Designing a nanobody against a Pseudonocardia DUF222 protein

The surface covered by the starting nanobody is a largely nonpolar patch, formed by two helices and the loops near them, with a few polar side chains around it. It belongs to the target, a DUF222 domain-containing protein from Pseudonocardia. Every structure and outcome described here is predicted by computation, and none is measured.

Target sequence: MSPSTNQPLLTPRHLAMLRAVAAGRGEALCGCEPDLLIDGRFCDHLATHELFHAGLIITAEPGPIGRRVAADITDIGRQALTVA

Starting nanobody: QVQLVESGGGLVQAGGSLRLSCAASGITFSDYYNGWYRQAPGKERELVAGITPGIGFTYYADSVKGRFTISRDNAKNTVYLQMNSLKPEDTAVYYCAAKDNPRGEYDYWGQGTQVTVSS

In silico complex, binder last:
Amino acid sequence: MSPSTNQPLLTPRHLAMLRAVAAGRGEALCGCEPDLLIDGRFCDHLATHELFHAGLIITAEPGPIGRRVAADITDIGRQALTVA
Amino acid sequence: QVQLVESGGGLVQAGGSLRLSCAASGITFSDYYNGWYRQAPGKERELVAGITPGIGFTYYADSVKGRFTISRDNAKNTVYLQMNSLKPEDTAVYYCAAKDNPRGEYDYWGQGTQVTVSS
Repeated sequence: MSPSTNQPLLTPRHLAMLRAVAAGRGEALCGCEPDLLIDGRFCDHLATHELFHAGLIITAEPGPIGRRVAADITDIGRQALTVA
Repeated sequence: QVQLVESGGGLVQAGGSLRLSCAASGITFSDYYNGWYRQAPGKERELVAGITPGIGFTYYADSVKGRFTISRDNAKNTVYLQMNSLKPEDTAVYYCAAKDNPRGEYDYWGQGTQVTVSS
């Protein structure tokens, strides 16, 4: 673990997912732990959970379990892309 | 019932440092967005720094980047703001806040702690 910063490390996978969501290519499958789809394909579940839990991505609107809605990047998520 | 208690404020000369603490009871900070806000007389309250739940991604206002560092000690249920290279413009009441929704309003606020930076 690098001692050079207090910032938690975002992996290349996290950054790729954030960039795709920022580009409008993301959908969320609503639920207690939303899933993320990029171009219609499910993303890694752990990475998805980490991005939603930290609030770097969010559903564009609320929906019942199983509904597909757009995924949006948040202001915090945009900051994460700028730092990377 | 939720309480947020700030401490560590005071008077310091420009260029100096202070460390603010915010201890929580009634919630677990690692499940919340925690933020430090400040309000100077005649100004609106503004975000200074924040830390997200879980992995703890940190974010800062442009005016404090490189000078301030937010951190969280989960064992003590406490969030810190390390303030270095303080300027008179940093003079304000500093508030700790917590929310459980990235887009929602902050649900819980501390009483505030005064920070005064003399030239």

Residues are numbered sequentially along each chain, with no antibody numbering scheme. Target residues are marked as such, and all others belong to the binder, whose binding loops are CDR1, CDR2 and CDR3.

At the start, Y33 in CDR1 rests against target A54, G55 and I76 and hydrogen-bonds to the backbone of that glycine. In CDR2, T52, P53 and I55 gather around target A54, F57 and Y59 meet target I76, and T58 hydrogen-bonds to target Q7. In CDR3, P102 and R103 lie against target I58. Each mutant is made from the best design so far, the incumbent, and is compared with it.

1. Problem: What does Y33->F + T52->A + G56->R do to the starting design? Solution: The mutant scores far above it and becomes the incumbent. Lacking the hydroxyl, F33 gives up the hydrogen bond to target G55 and keeps only target I76, while the smaller A52 keeps only target A54. Where G56 grazed target P8, R56 makes a backbone-to-backbone hydrogen bond with it and lies along target T5, Q7 and L9. The pose shifts, adding a backbone hydrogen bond between D31 and target H53, and bringing framework L47 onto target I76 and I55 onto target L10. Engaging the target's N-terminal loop plausibly helps, but no swap can be credited alone.

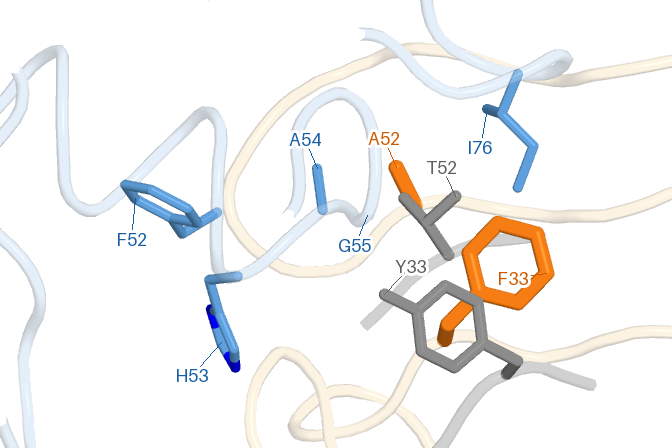
Y33->F and T52->A near target A54, G55 and I76, with old side chains gray, new ones orange and target residues blue. Throughout, dashed lines are the polar contacts of just the one model drawn; the text counts only contacts that most of the models share.

2. Problem: How does D31->N + F33->Y + I51->L fare? Solution: It scores far below the incumbent and cannot be placed reliably on the target. D31 had a backbone hydrogen bond with target H53, F33 touched target I76, and I51 had no steady partner. The restored hydroxyl may suit the shifted pose poorly, though the other swaps could be responsible.

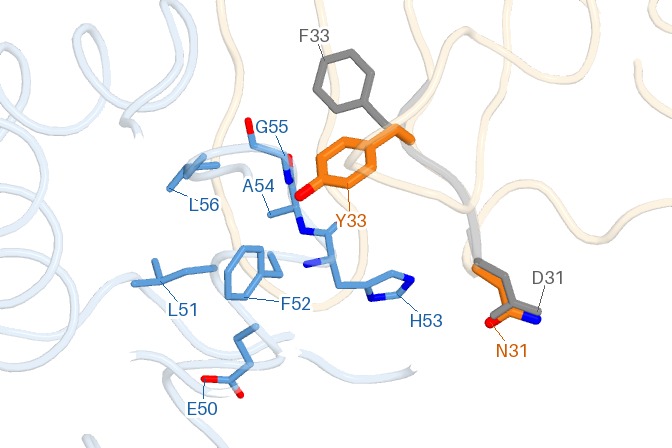
F33->Y and D31->N laid onto the earlier pose, near target H53, A54 and G55.

3. Problem: What follows from F33->L + G54->N + I55->V? Solution: Predicted affinity decreases sharply, and no dependable pose emerges. F33 met target I76, and I55 reached target L10, E50, A54 and L56, so shrinking both may leave nonpolar surface uncovered. Asparagine also adds a side chain where G54 only brushed target Q7 and P8.

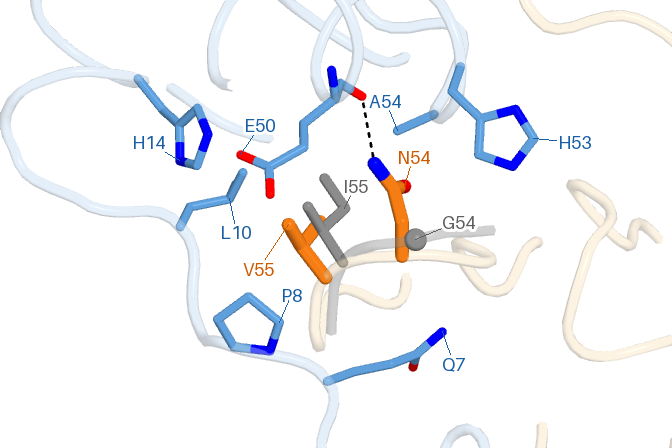
I55->V and G54->N beside target Q7, P8, L10, E50 and A54.

4. Problem: Where does S30->T + R56->L + Y59->H rank? Solution: It is far inferior by the score, with its placement uncertain. S30 hardly reached target Q7, but R56 ran along the target's N-terminal loop and Y59 covered target I76 and Q79. Leucine lacks arginine's reach and polarity, and histidine offers a smaller, more polar ring, so either could weaken an established contact.

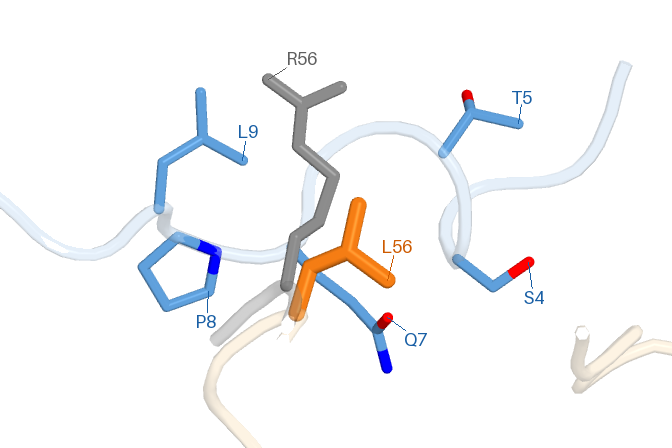
R56->L beside target T5, Q7, P8 and L9.

5. Problem: What happens with A52->V + I55->L + P102->H? Solution: The modelled interface improves, and all three swaps carry forward. V52 stays on target A54 with more nonpolar bulk. L55 keeps target E50 and A54 but exchanges target L10 and L56 for target P8. P102 had rested on target P34 and F52, whereas H102 just grazes target H53, and the D31 hydrogen bond disappears. A snugger fit around the target's small alanine may outweigh these losses, although the contacts alone do not establish that.

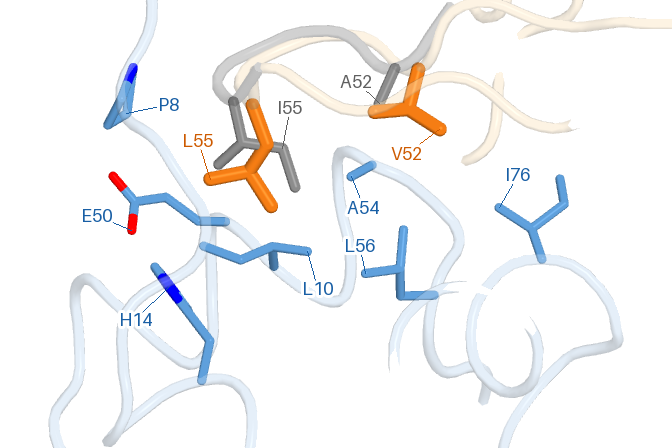
I55->L and A52->V among target P8, L10, E50, A54 and L56.

6. Problem: How does F29->L + N101->T compare? Solution: Predicted affinity increases, making this mutant the incumbent. Position 29 in CDR1 has no steady target contact before or after. In CDR3, N101 hydrogen-bonded to the backbone of target H53 and A54; T101 keeps the bond to the histidine and still sits against target G55. The contacts do not explain the gain, which might come from either swap altering loop shape.

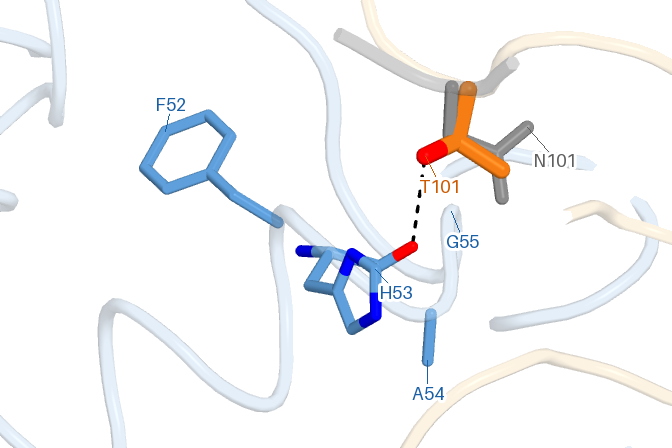
N101->T beside target F52, H53, A54 and G55.

7. Problem: What is the effect of F33->L + G54->S + R56->G? Solution: The mutant scores far below the incumbent and has no trustworthy pose. In the incumbent, R56 lies on target T5 and L9 and hydrogen-bonds to the backbone of target Q7 and P8. Glycine removes that side chain and probably loosens the loop. Meanwhile, leucine replaces the ring on target I76, and serine adds bulk near target Q7, P8 and H53.

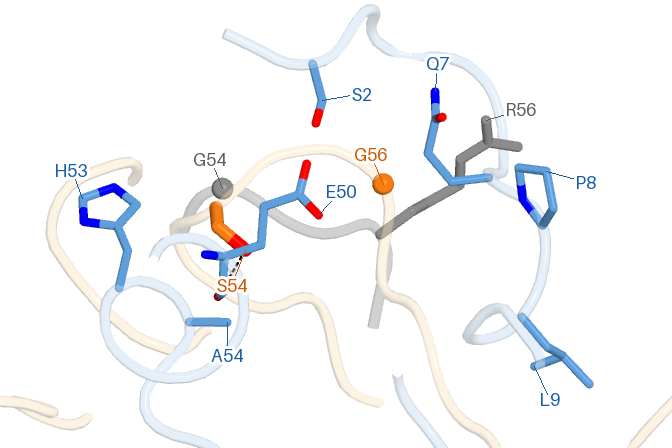
R56->G and G54->S near target Q7, P8, L9 and H53.

8. Problem: What comes of R56->G + T101->N? Solution: The modelled interface deteriorates greatly, leaving the binder's position unresolved. Both swaps restore starting residues, one facing the target's N-terminal loop and the other target H53 and G55. Since earlier incumbents accommodated N101, losing the arginine is the likelier cause, though it is not tested alone.

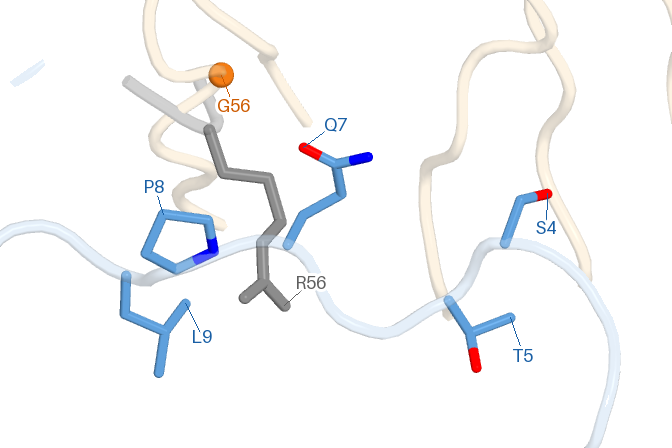
R56->G beside target T5, Q7, P8 and L9.

9. Problem: How does the design respond to V52->F + G54->R? Solution: Predicted affinity decreases steeply, and the model finds no convincing placement. V52 sat against target A54, and G54 passed close to target Q7, P8 and H53. Two large side chains may crowd a stretch of CDR2 that already lies near the target.

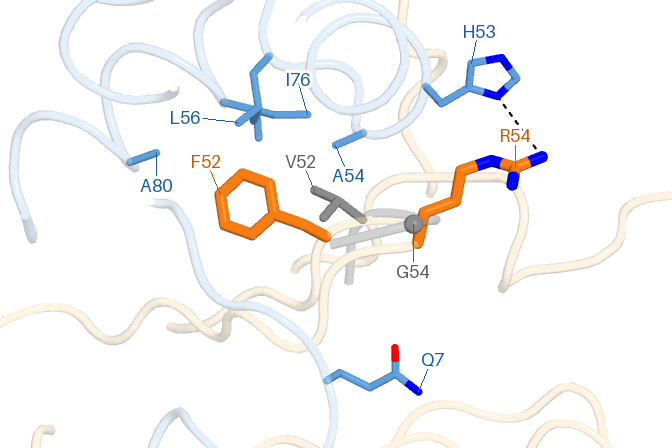
V52->F and G54->R near target Q7, H53, A54 and I76.

10. Problem: What does F33->L + G54->F + Y59->I yield? Solution: By the score it is much inferior, and its pose is uncertain. F33 and Y59 both touched target I76, with Y59 also reaching target Q79. Their replacements are hydrophobic but branched, and may cover that helix less well than flat rings. Crowding from the new ring at 54 is another possibility.

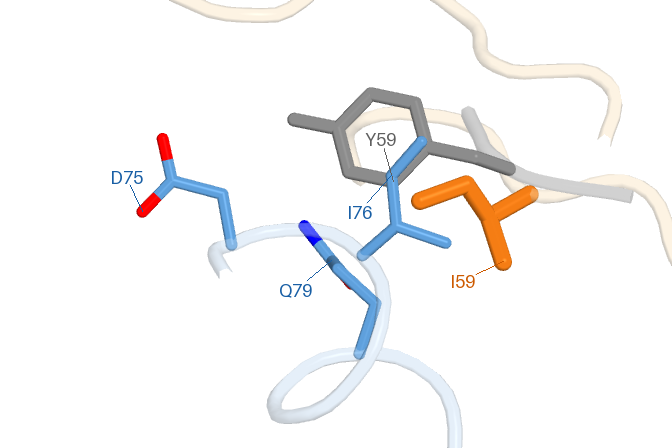
Y59->I beside target D75, I76 and Q79.

11. Problem: Where does P53->Q + L55->Y + R56->L stand? Solution: It scores far below the incumbent, with no reliable arrangement on the target. P53 covered target H53 and A54, L55 touched target P8, E50 and A54, and R56 held the target's N-terminal loop. Removing proline's rigidity, enlarging residue 55 and shortening residue 56 could each disturb the fit of CDR2.

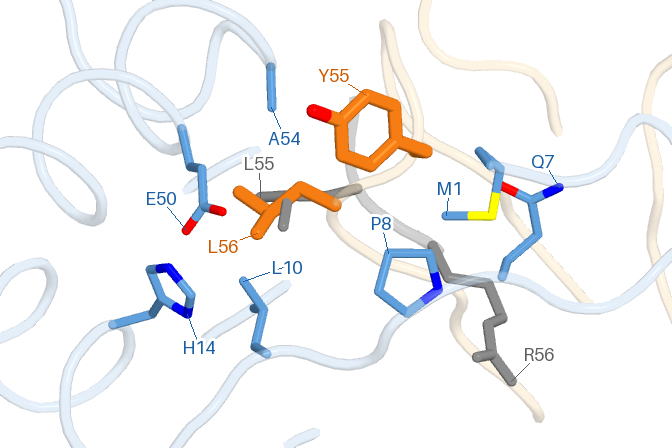
L55->Y and R56->L near target Q7, P8, L10, E50 and A54.

12. Problem: What results from G54->R + F57->L + T101->R? Solution: The modelled interface deteriorates severely, and no clear pose remains. F57 spanned target L10, I76, Q79 and A80, a surface that leucine may be too small to cover. The arginines put long, charged chains where G54 skimmed target H53 and T101 bonded to its backbone.

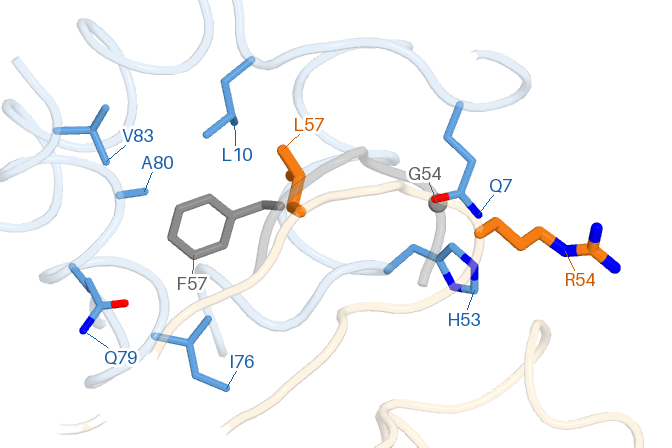
F57->L and G54->R laid onto the earlier pose, near target L10, H53, I76, Q79 and A80.

13. Problem: How does P53->L + R56->L + R103->S perform? Solution: It is far inferior by the score and cannot be positioned with confidence. R103 in CDR3 had no steady target contact, so suspicion falls more on the loss of P53 against target H53 and A54, and of R56 along target T5, Q7, P8 and L9.

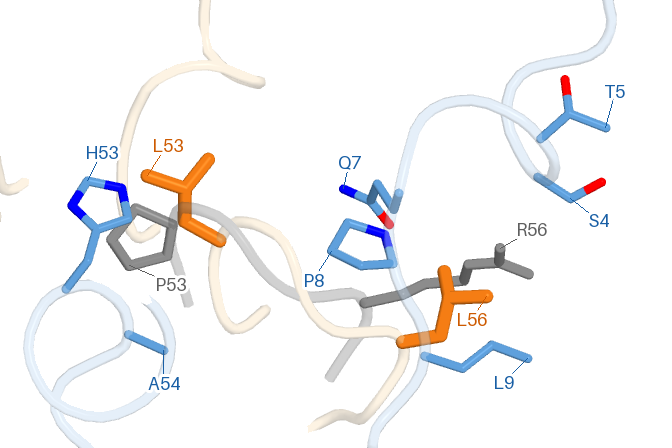
R56->L and P53->L near target T5, Q7, P8, L9, H53 and A54.

14. Problem: What does F33->Y + F57->A + T101->V bring? Solution: Predicted affinity decreases greatly, and the pose is unsettled. Alanine removes the ring that bridged target L10 and the helix carrying target I76, probably leaving a gap. Valine resembles T101 in shape but has no hydroxyl to offer the backbone of target H53, while tyrosine adds one to a ring that met nonpolar target I76.

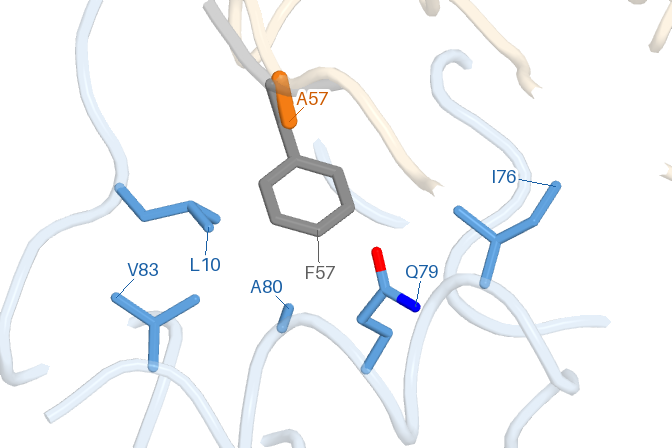
F57->A laid onto the earlier pose, beside target L10, I76, Q79 and A80.

15. Problem: How does P53->A + R56->T + F57->Y turn out? Solution: The mutant scores far below the incumbent. A53 keeps target H53 but loses target A54. T56 retains the hydrogen bonds to target Q7 and P8 and the contact with target L9, but no longer reaches target T5. Y57 stays on target L10, I76 and A80 and gains hydrogen bonds to target Q79 and the backbone of target A80. Elsewhere, T101 loses its packing against target G55. The new bonds apparently do not repay the lost packing, perhaps because a hydroxyl must shed water to form them.

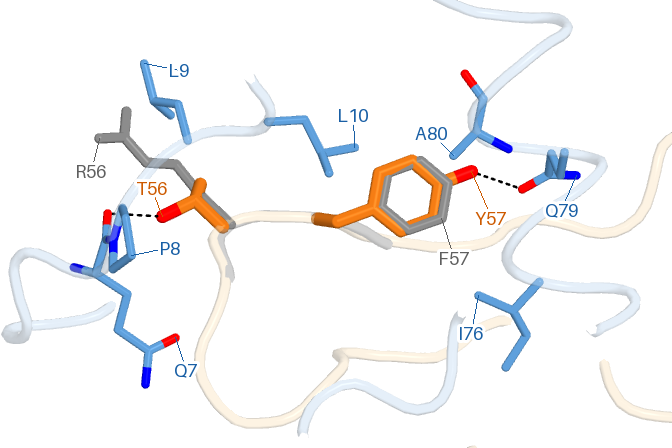
F57->Y and R56->T among target Q7, P8, L9, L10, I76, Q79 and A80.

16. Problem: What is the outcome of D31->E + V52->L + R56->T? Solution: The modelled interface deteriorates sharply, with no credible pose to inspect. D31 only skimmed target H53, so the other swaps seem likelier causes. Leucine may be too long for the place V52 occupied on target A54, and threonine lacks the reach of R56 along the target's N-terminal loop.

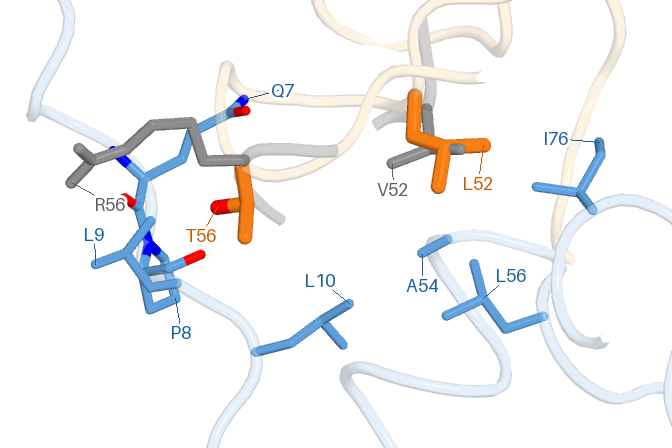
R56->T and V52->L laid onto the earlier pose, near target Q7, P8, L9 and A54.

17. Problem: Where does G54->S + L55->T land? Solution: It scores far below the incumbent, and its placement is doubtful. Threonine offers target P8, E50 and A54 less nonpolar surface than L55 did. G54 made little contact, but glycine permits backbone angles that other residues resist, so even serine might strain the loop.

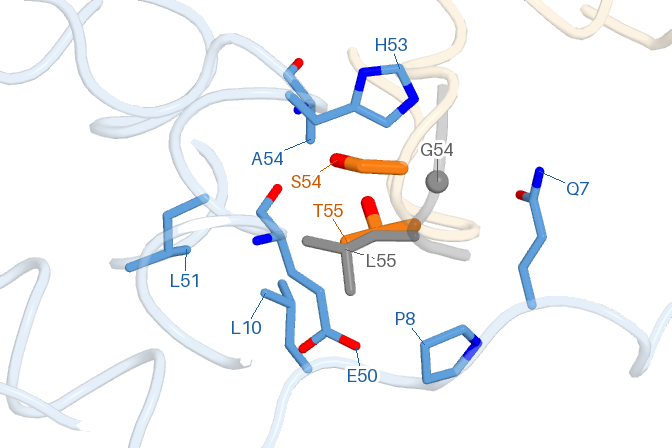
L55->T and G54->S laid onto the earlier pose, near target P8, E50, H53 and A54.

18. Problem: What changes with F33->N + V52->A + P53->S? Solution: Predicted affinity decreases by a wide margin. N33 leaves target I76 and hydrogen-bonds to the backbone of target A54. A52 merely brushes target Q7 and A54, and S53 exchanges proline's packing against target H53 and A54 for a hydrogen bond to the histidine. Although T101 gains packing on that histidine too, trading nonpolar contact for polar bonds appears to suit this patch poorly.

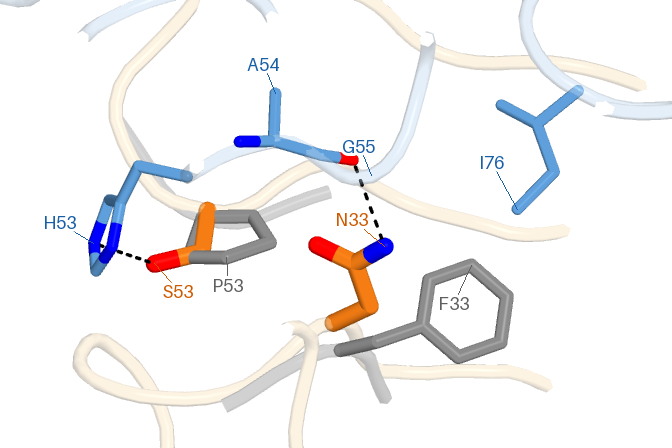
P53->S and F33->N beside target H53, A54, G55 and I76.

19. Problem: How does F33->N + G54->T + R56->F compare? Solution: By the score, it is far inferior. N33 bonds to the backbone of target A54 while still touching target I76, and T54 meets target H53. F56 keeps target L9 but loses target T5 and the hydrogen bonds to target Q7 and P8. L47, F57 and T101 gain contacts with target Q79, L56 and A54 respectively, yet P53 comes off target H53 and A54, and L55 off target E50. The gains seem not to compensate for the disturbed seating of CDR2.

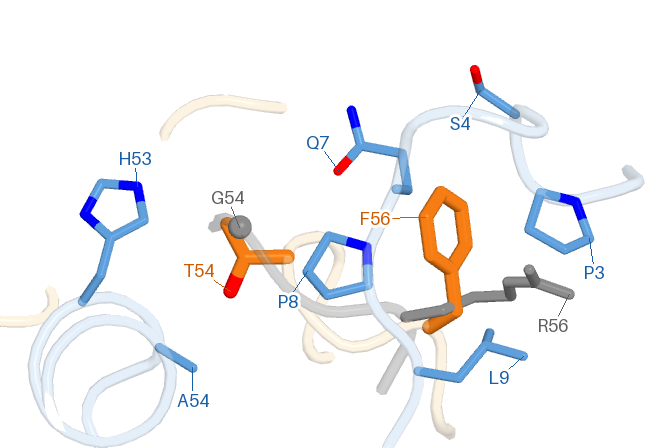
R56->F and G54->T near target Q7, P8, L9, H53 and A54.

The best design overall is mutant 6, which scores far above the start and has a confidently predicted interface. Relative to the start, it carries F29->L + Y33->F + T52->V + I55->L + G56->R + N101->T + P102->H.

Final nanobody: QVQLVESGGGLVQAGGSLRLSCAASGITLSDYFNGWYRQAPGKERELVAGIVPGLRFTYYADSVKGRFTISRDNAKNTVYLQMNSLKPEDTAVYYCAAKDTHRGEYDYWGQGTQVTVSS

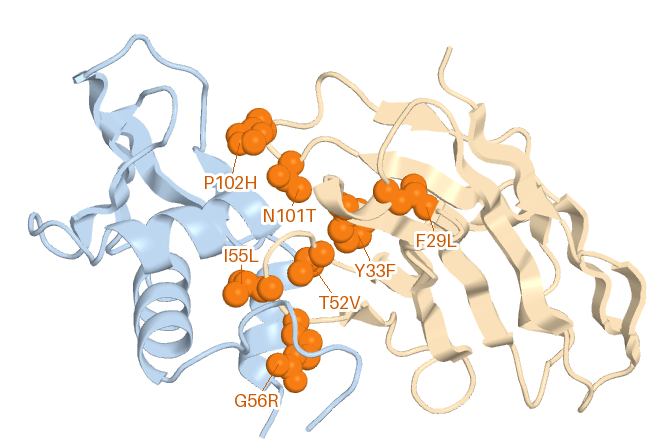
The whole final complex, with the target pale blue, the binder pale orange and side chains that differ from the start as orange spheres.

The predictions favor an interface carried mainly by CDR2. Around target A54, they favor nonpolar side chains of modest size, namely V52, P53 and L55, with glycine kept at 54. Along the target's N-terminal loop, they favor R56, which combines a long side chain with hydrogen bonds to the target backbone. Against target I76, they favor the aromatic rings of F33, F57 and Y59, supported by framework L47. Polar contacts complete the site: T101 bonds to the backbone of target H53, and the backbone of framework Y60 bonds to target Q79.

Because the swaps come in groups, these preferences are inferences about each position. With that caution, the predictions argue against replacing R56 or P53, adding a side chain at 54, exceeding valine's size at 52, or removing the rings around target I76. They also favor preserving close nonpolar packing over exchanging it for extra side-chain hydrogen bonds.